A phenylalanine sits in a loop of an RNase H type-1 domain-containing protein from Oryza, just ahead of a strand whose backbone is available for pairing. That protein is the target here, and the binder is a 63-residue miniprotein. Every structure and outcome below comes from computational prediction rather than measurement.

Target sequence: MHWRLPESGWIKLNSDGGFAADEQMGSGGVIVRNDRGEFMGASRIFFGEVLSATHAEALACLEATRVGARLAATRVVFETDSVEVVSLVMNKSFDRFEIGPVIQELKRGIQSFQDFKLI

Starting binder: MKKEELNKLIEKLVKFILENPPDTVFIKVTRDDDDDDDDDVSAKVTVYDGDGKIILTPTLYVN

Predicted structure:
């Protein structure tokens, strides 16, 4: 995987959700680097039971918003490998899925920053 | 350079912490700033558990 630096003055938060389908257990990880590629922080969190891989990815993105807040970040790029999470955050027609409350909380968390991108 | 060496040490430590079997952790890196290039540099790595309590706070130095 090739890391790309965020824009000057921005911090990038990479999130990843893990899902053990046999056990329906999820975990998440967040890595934070600044615009010089310097490591600023990380989080690893165990979610316990989750509904799906997309659910775990959404929870990991939510954790990234909390990590950003704990680091007092103001301009943030949230990066996820989950096309589904990005689509759910950007598209209001999906608000009724089982993970809708997580997506609503994620939307609010992202918007709490001065400037943000979700990719 | 001293800053590059410090960053390598930070990443080594963080990798070690994340590969050990902890439940939930949050890691924050605080660097000393405002020093000239090639001066001695340091960083504090603070590790929190899932309850938000500090587990350890090692400081890394490059002279």
């Amino acid at each position: 995987m090739h890391w790309r630096l965020p824009e000057s003055g921005w911090i990038k938060l990479n999130s990843d959700g893990g899902f053990a389908a046999d056990e329906q257990m999820g975990s998440g990880g967040v890595i934070v680097r600044n615009d010089r590629g310097e490591f600023m922080g990380a989080s690893r969190i165990f979610f316990g039971e989750v509904l799906s891989a997309t659910h775990a990815e959404a929870l990991a993105c939510l954790e990234a918003t909390r990590v950003g807040a704990r680091l007092a970040a103001t301009r943030v790029v949230f990066e996820t490998d989950s096309v589904e999470v990005v689509s759910l955050v950007m598209n209001k027609s999906f608000d009724r899925f089982e993970i809708g409350p997580v997506i609503q909380e994620l939307k609010r968390g992202i918007q709490s920053f001065q400037d943000f991108k979700l990719i | 350079m001293k800053k590059e060496e410090l960053n390598k040490l930070i990443e080594k430590l963080v990798k070690f912490i994340l590969e050990n079997p902890p439940d939930t952790v949050f890691i924050k890196v605080t660097r000393d700033d405002d020093d000239d290039d090639d001066d001695d540099v340091s960083a504090k790595v603070t590790v929190y558990d899932g309850d938000g309590k500090i587990i350890l706070t090692p400081t890394l130095y490059v002279n």

The phenylalanine is the target's F39, and the binder's first helix leans against it. The binder's first strand pairs with the target's strand at M40, A42 and R44, while reaching over to a target helix carrying V67, R70 and L71. Each round edits the best design so far, called the template.

What happens with V25L and I27V, in the binder strand? V25 makes backbone hydrogen bonds with the target's S43 and R44, and I27 pairs with its A42. The variant underperforms in silico and is set aside. The backbone bonds persist, so the cost may lie in side-chain fit, or in leucine's lower preference for strands.

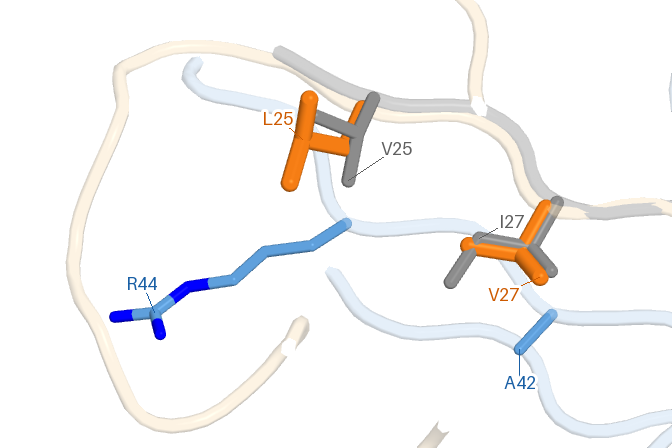
V25L and I27V near the target's A42 and R44, with old side chains in gray, new ones in orange and target residues in blue. In every panel, a dashed line is a polar contact in that particular model; the text counts only contacts that most of the models share.

How does R31K fare? The binder's R31, on the same strand, rests against the target's E38 and hydrogen-bonds to the backbone of F39. This design is expected to be a weaker binder than the template. Lysine forms a salt bridge with E38 but loses the backbone bond, suggesting that positive charge alone does not replace what arginine offers here.

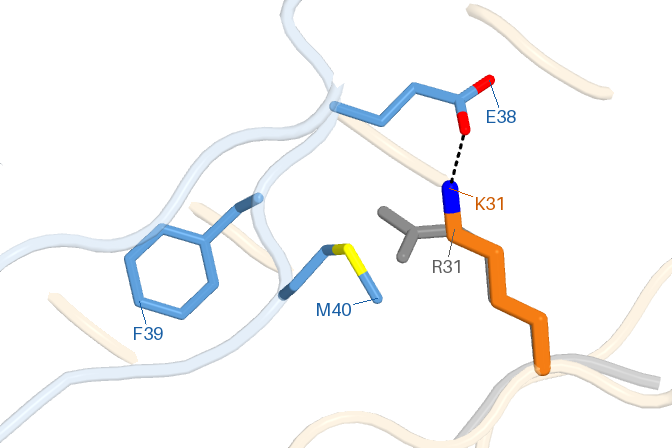
R31K beside the target's E38, F39 and M40.

What about E11I with F26E? The binder's helical E11 forms a salt bridge with the target's R33, while its strand residue F26 nestles against V67, R70 and L71. The pair underperforms by a wide margin in silico, and the binder can no longer be placed reliably. A carboxylate on that largely nonpolar patch is a plausible cause, though the two edits are not tested separately.

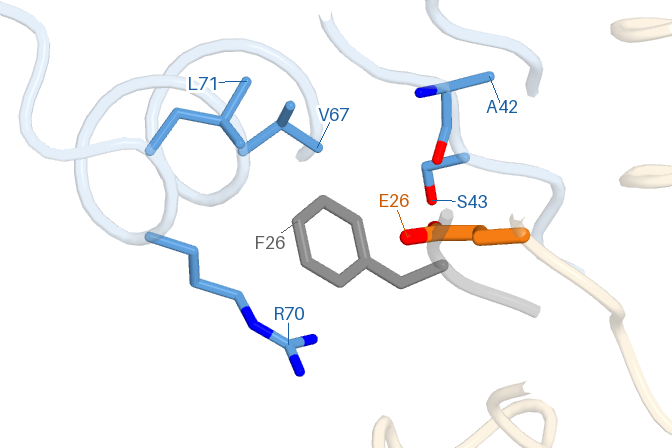
F26E laid onto the template's pose, with the target's A42, S43, V67, R70 and L71.

Does reversing a charge with K8E matter? K8 lies in the binder's first helix and has no lasting contact with the target. The variant performs about the same in silico, and the template keeps its lysine. Glutamate finds no steady partner either, which probably explains the indifference.

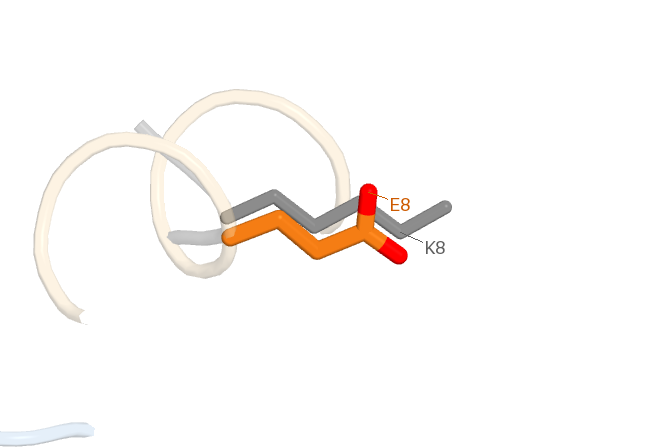
K8E, with no target residue close enough to be drawn.

And K3R, at another lysine of that helix without a regular partner? It outperforms the template in silico and is carried forward. R3 forms a salt bridge with the target's E38, although it also approaches the like-charged R36, and the binder's I10 loses contact with F39. Arginine's longer reach and broad charged tip likely gain enough to cover those costs.

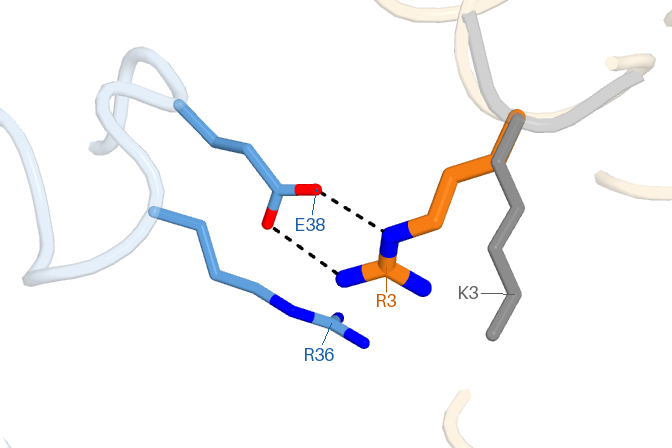
K3R with the target's R36 and E38.

What comes of combining P22R, V29Y and Y48F? The binder's V29 lies against the target's F39 and M40 and pairs with the M40 backbone. Its loop residue P22 only grazes F46, as Y48 in its second strand grazes R70. The result is expected to be a much weaker binder, with no dependable pose. Tyrosine may be too bulky for valine's place, but the other edits could share the blame.

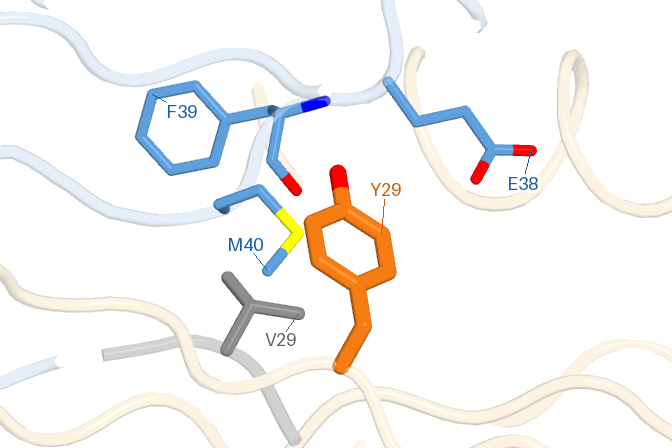
V29Y laid onto the template's pose, near the target's E38, F39 and M40.

How do E11L and F26K play out, replacing the binder's salt bridge to R33 and its ring against the target helix? This design underperforms heavily in silico, and its placement is uncertain. Either charge at position 26 has now accompanied a steep drop, consistent with a need for nonpolar packing. Both variants also remove E11, however, so the cause is not isolated.

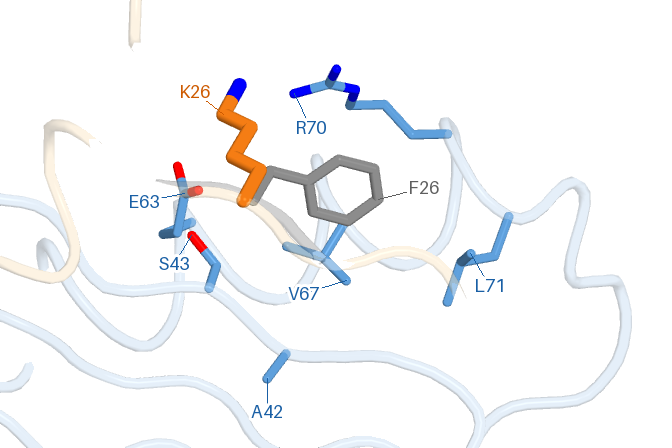
F26K laid onto the template's pose, with target residues including E63, V67, R70 and L71.

What does R31I do, where the binder's arginine currently hydrogen-bonds to the backbone of the target's F39? The variant is expected to be a weaker binder, so arginine stays. Isoleucine only brushes E38, and its side chain cannot donate a hydrogen bond. The binder's R3 and N7 settle against E38, and N7 bonds to the F39 backbone, but in this template that apparently falls short of compensating.

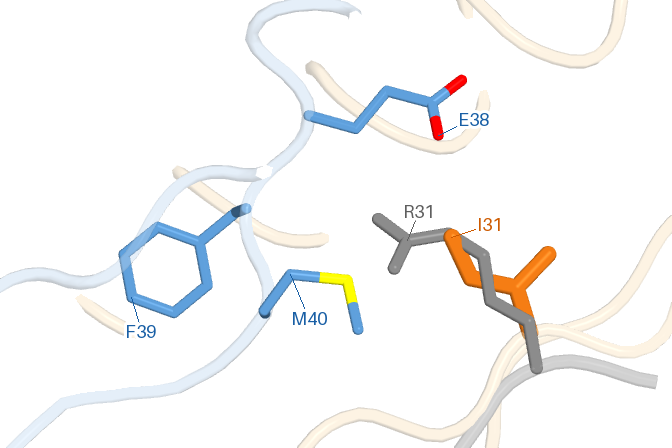
R31I next to the target's E38, F39 and M40.

Where do V14E and D23M lead? V14 in the binder helix presses on the target's F39, while D23 in the following loop skims R44 and F46. The variant underperforms badly in silico, leaving no trustworthy pose. Burying a negative charge against the F39 ring is the likelier problem, although a contribution from D23M cannot be excluded.

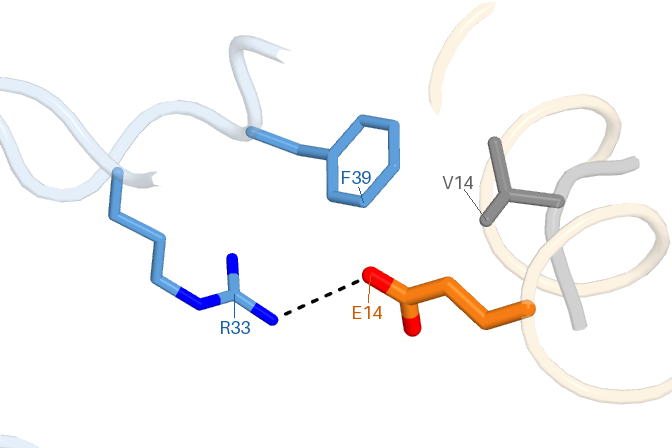
V14E with the target's R33 and F39.

What if the binder loop takes P22W and T24D? P22 lightly touches the target's F46, and T24 rests on I45. Together the edits outperform the template in silico, and both are kept. D24 stays on I45 and hydrogen-bonds to the F46 backbone, as T24 does in the starting design, while W22 still hardly meets F46. The backbones of the binder's N20 and D23 gain bonds to R44, so the loop may be better seated, through either edit or both.

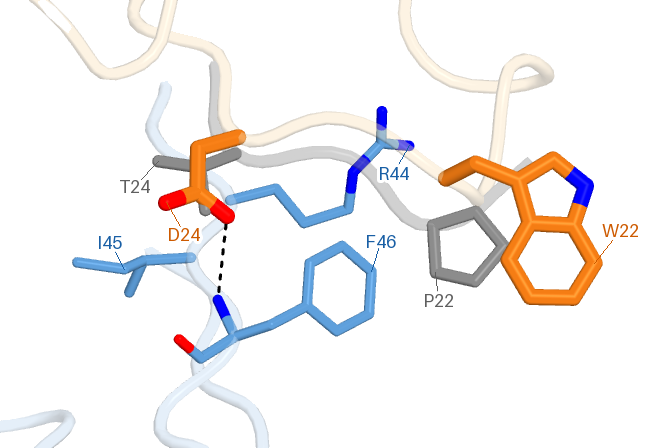
T24D and P22W alongside the target's R44, I45 and F46.

How does the design respond to V14I, K15F and P21A? In the binder helix, V14 contacts the target's F39 and K15 has no steady partner, while P21 in the loop just reaches R44. This variant is expected to be a stronger binder and becomes the template. I14 stays on F39, F15 lies against both I31 and F39, and A21 grazes R44 and F46.

Elsewhere, the binder's L18 meets A42, and its N7 trades a hydrogen bond with E38 for bonds to the G37 and F39 backbones. The binder also loses E11's salt bridge to R33 and N20's bond to R44. Broader hydrophobic cover around F39 is an appealing explanation, though no single edit can claim the gain.

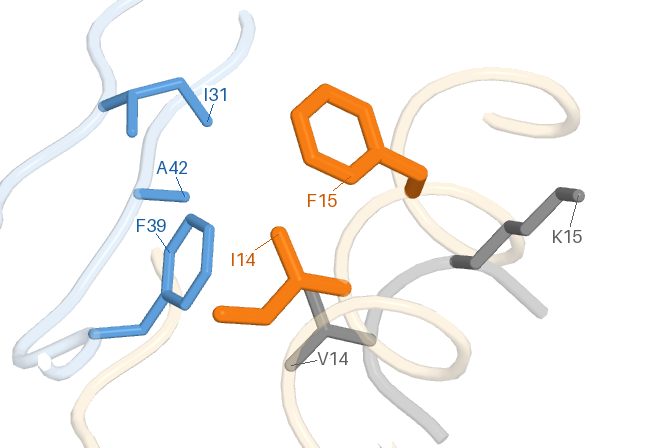
V14I and K15F with the target's I31, F39 and A42.

What follows from R31M, Y48Q and G52N? The binder's R31 lies along the target's E38 and bonds to the F39 backbone, while Y48 and the loop residue G52 only skirt R70. The combination underperforms sharply in silico. Q48 gains a hydrogen bond to R70, but M31 and N52 hold no steady contacts, and the binder's N7 loses its bond to G37. A loosened hold on that target loop may contribute, but the edits cannot be disentangled.

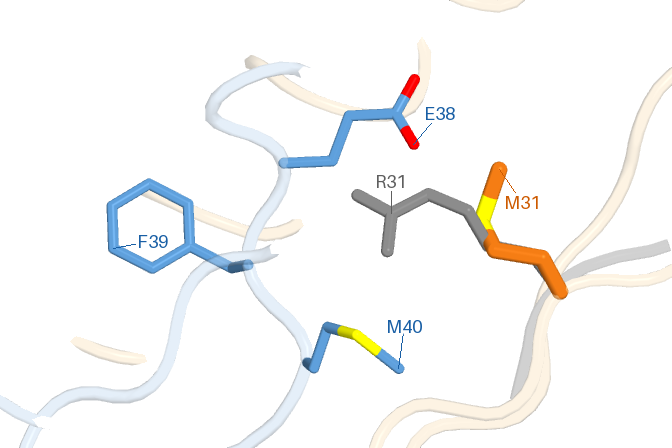
R31M near the target's E38, F39 and M40.

Do the binder loop edits D23E and D51S shift anything? D23 is in glancing contact with the target's R44 and F46, and D51 has no consistent partner. Predicted binding is about the same, so the template stands. E23 remains at the fringe and S51 remains unengaged, which fits the lack of change.

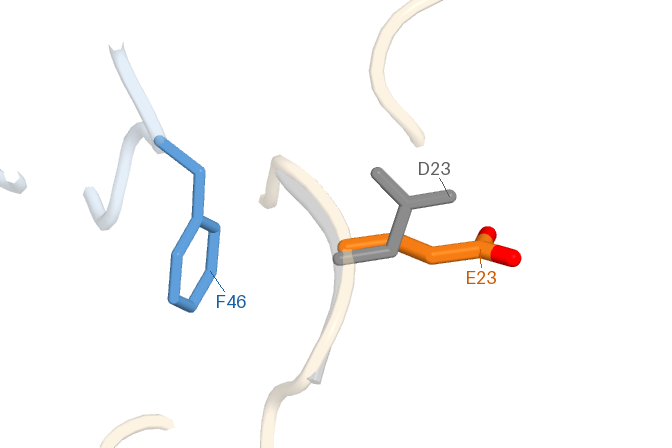
D23E beside the target's F46.

What is the effect of L9E with W22T? The binder's helical L9 makes no sustained target contact, and W22 merely brushes the target's F46. The variant runs about level with the template in silico and is not adopted. E9 picks up no partner, and T22 brushes F46 too. The large ring seems dispensable, hinting that T24D, or simply losing the proline, matters more to the earlier loop gain.

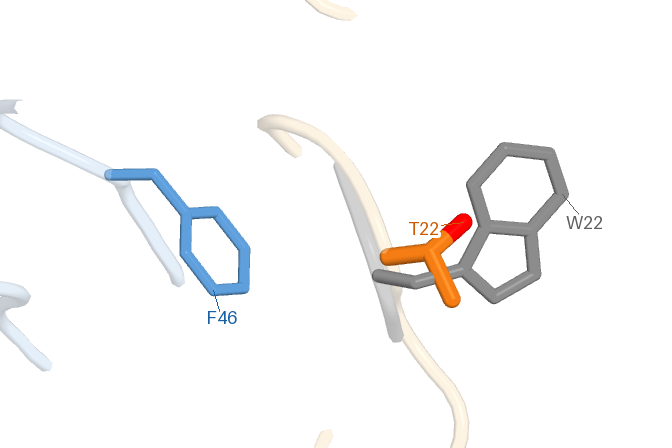
W22T with the target's F46.

How about D40S and D49Y, at two binder loop aspartates that lack steady target contacts? The design is expected to be a weaker binder, and the edits are dropped. Neither new residue engages the target, so the contacts do not explain this result.

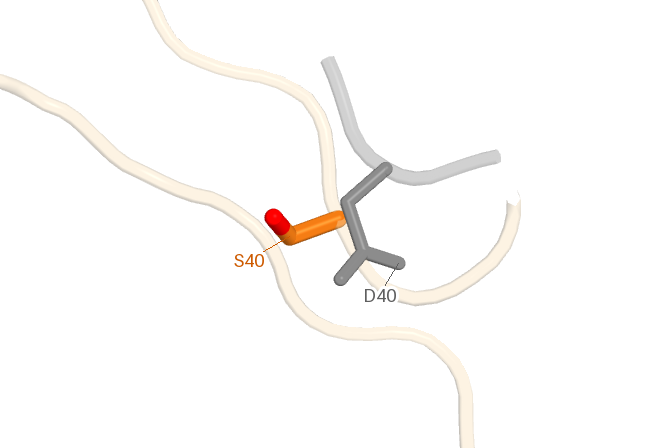
D40S, with no target residue near enough to be drawn.

What happens when R31I returns, now alongside D23E? In this template the binder's R31 contacts the target's E38 and the F39 backbone, and D23 skims R44 and F46. The pair roughly matches the template in silico and is not carried forward. I31 only grazes E38, and E23 stays peripheral. Since R31I is costly in the earlier template, the helix's added contacts may now make arginine less necessary.

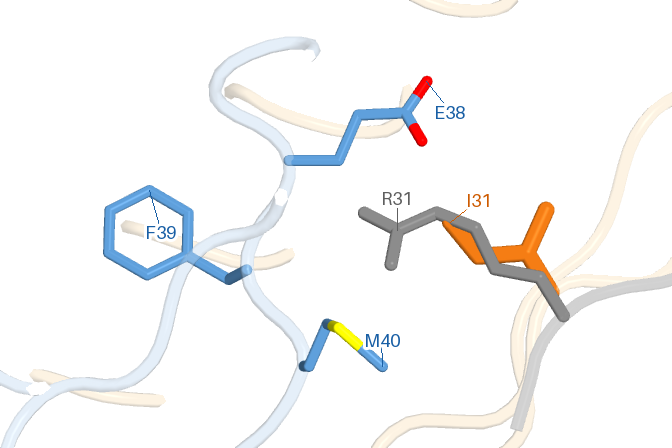
R31I with the target's E38, F39 and M40.

And how does D23E fare alone, at that light contact with the target's R44 and F46? It is expected to bind about as well as the template, which stays unchanged. Glutamate touches the same residues just as faintly. That makes it less likely that D23E hides a penalty from R31I in the previous round.

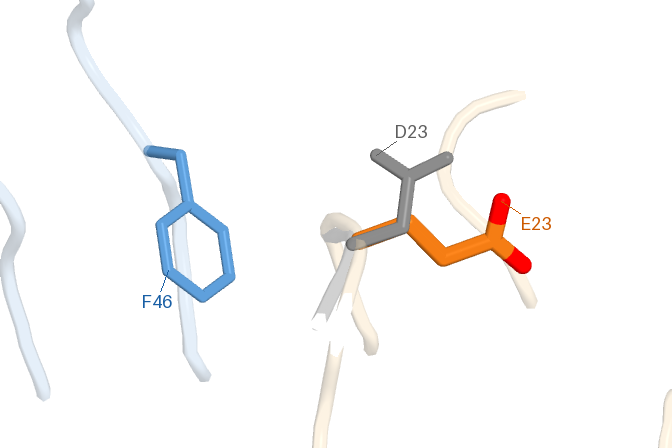
D23E near the target's F46.

The best design overall carries K3R, V14I, K15F, P21A, P22W and T24D. It far outperforms the starting binder in silico, and its interface is predicted with confidence.

Final binder: MKREELNKLIEKLIFFILENAWDDVFIKVTRDDDDDDDDDVSAKVTVYDGDGKIILTPTLYVN

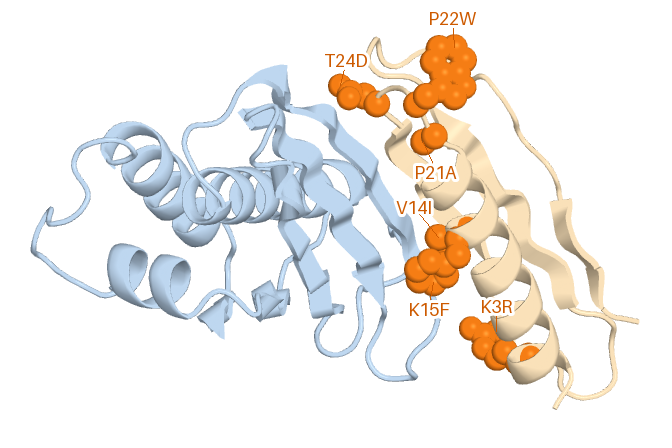
The whole final complex, with the target in pale blue, the binder in pale orange and the side chains that differ from the start as orange spheres.

For this target, the predictions favor a paired strand with hydrophobic packing on either side. Binder positions 25, 27 and 29 pair with the backbones of the target's R44, A42 and M40, and the best design keeps the β-branched valine, isoleucine and valine there. On one side, the binder's aromatic F26 meets the target's V67, R70 and L71, with K28 also lying on L71. On the other, its nonpolar I14, F15 and L18 cover the patch formed by the target's F39, I31 and A42.

Polar contacts secure the ends in the models. Arginine at binder position 3 reaches the target's E38, N7 bonds to the G37 and F39 backbones, and D24 bonds to the F46 backbone. Arginine is the safest choice at binder position 31, though isoleucine is tolerated in the final template. Binder positions 8, 9, 22, 23 and 51 each accept a substitution with little predicted effect.

The predictions argue against charge at binder positions 14 and 26, a bulky ring at 29, and the combination of R31M, Y48Q and G52N. All of those warnings come from rounds with several edits, so the blame on any one position remains an inference.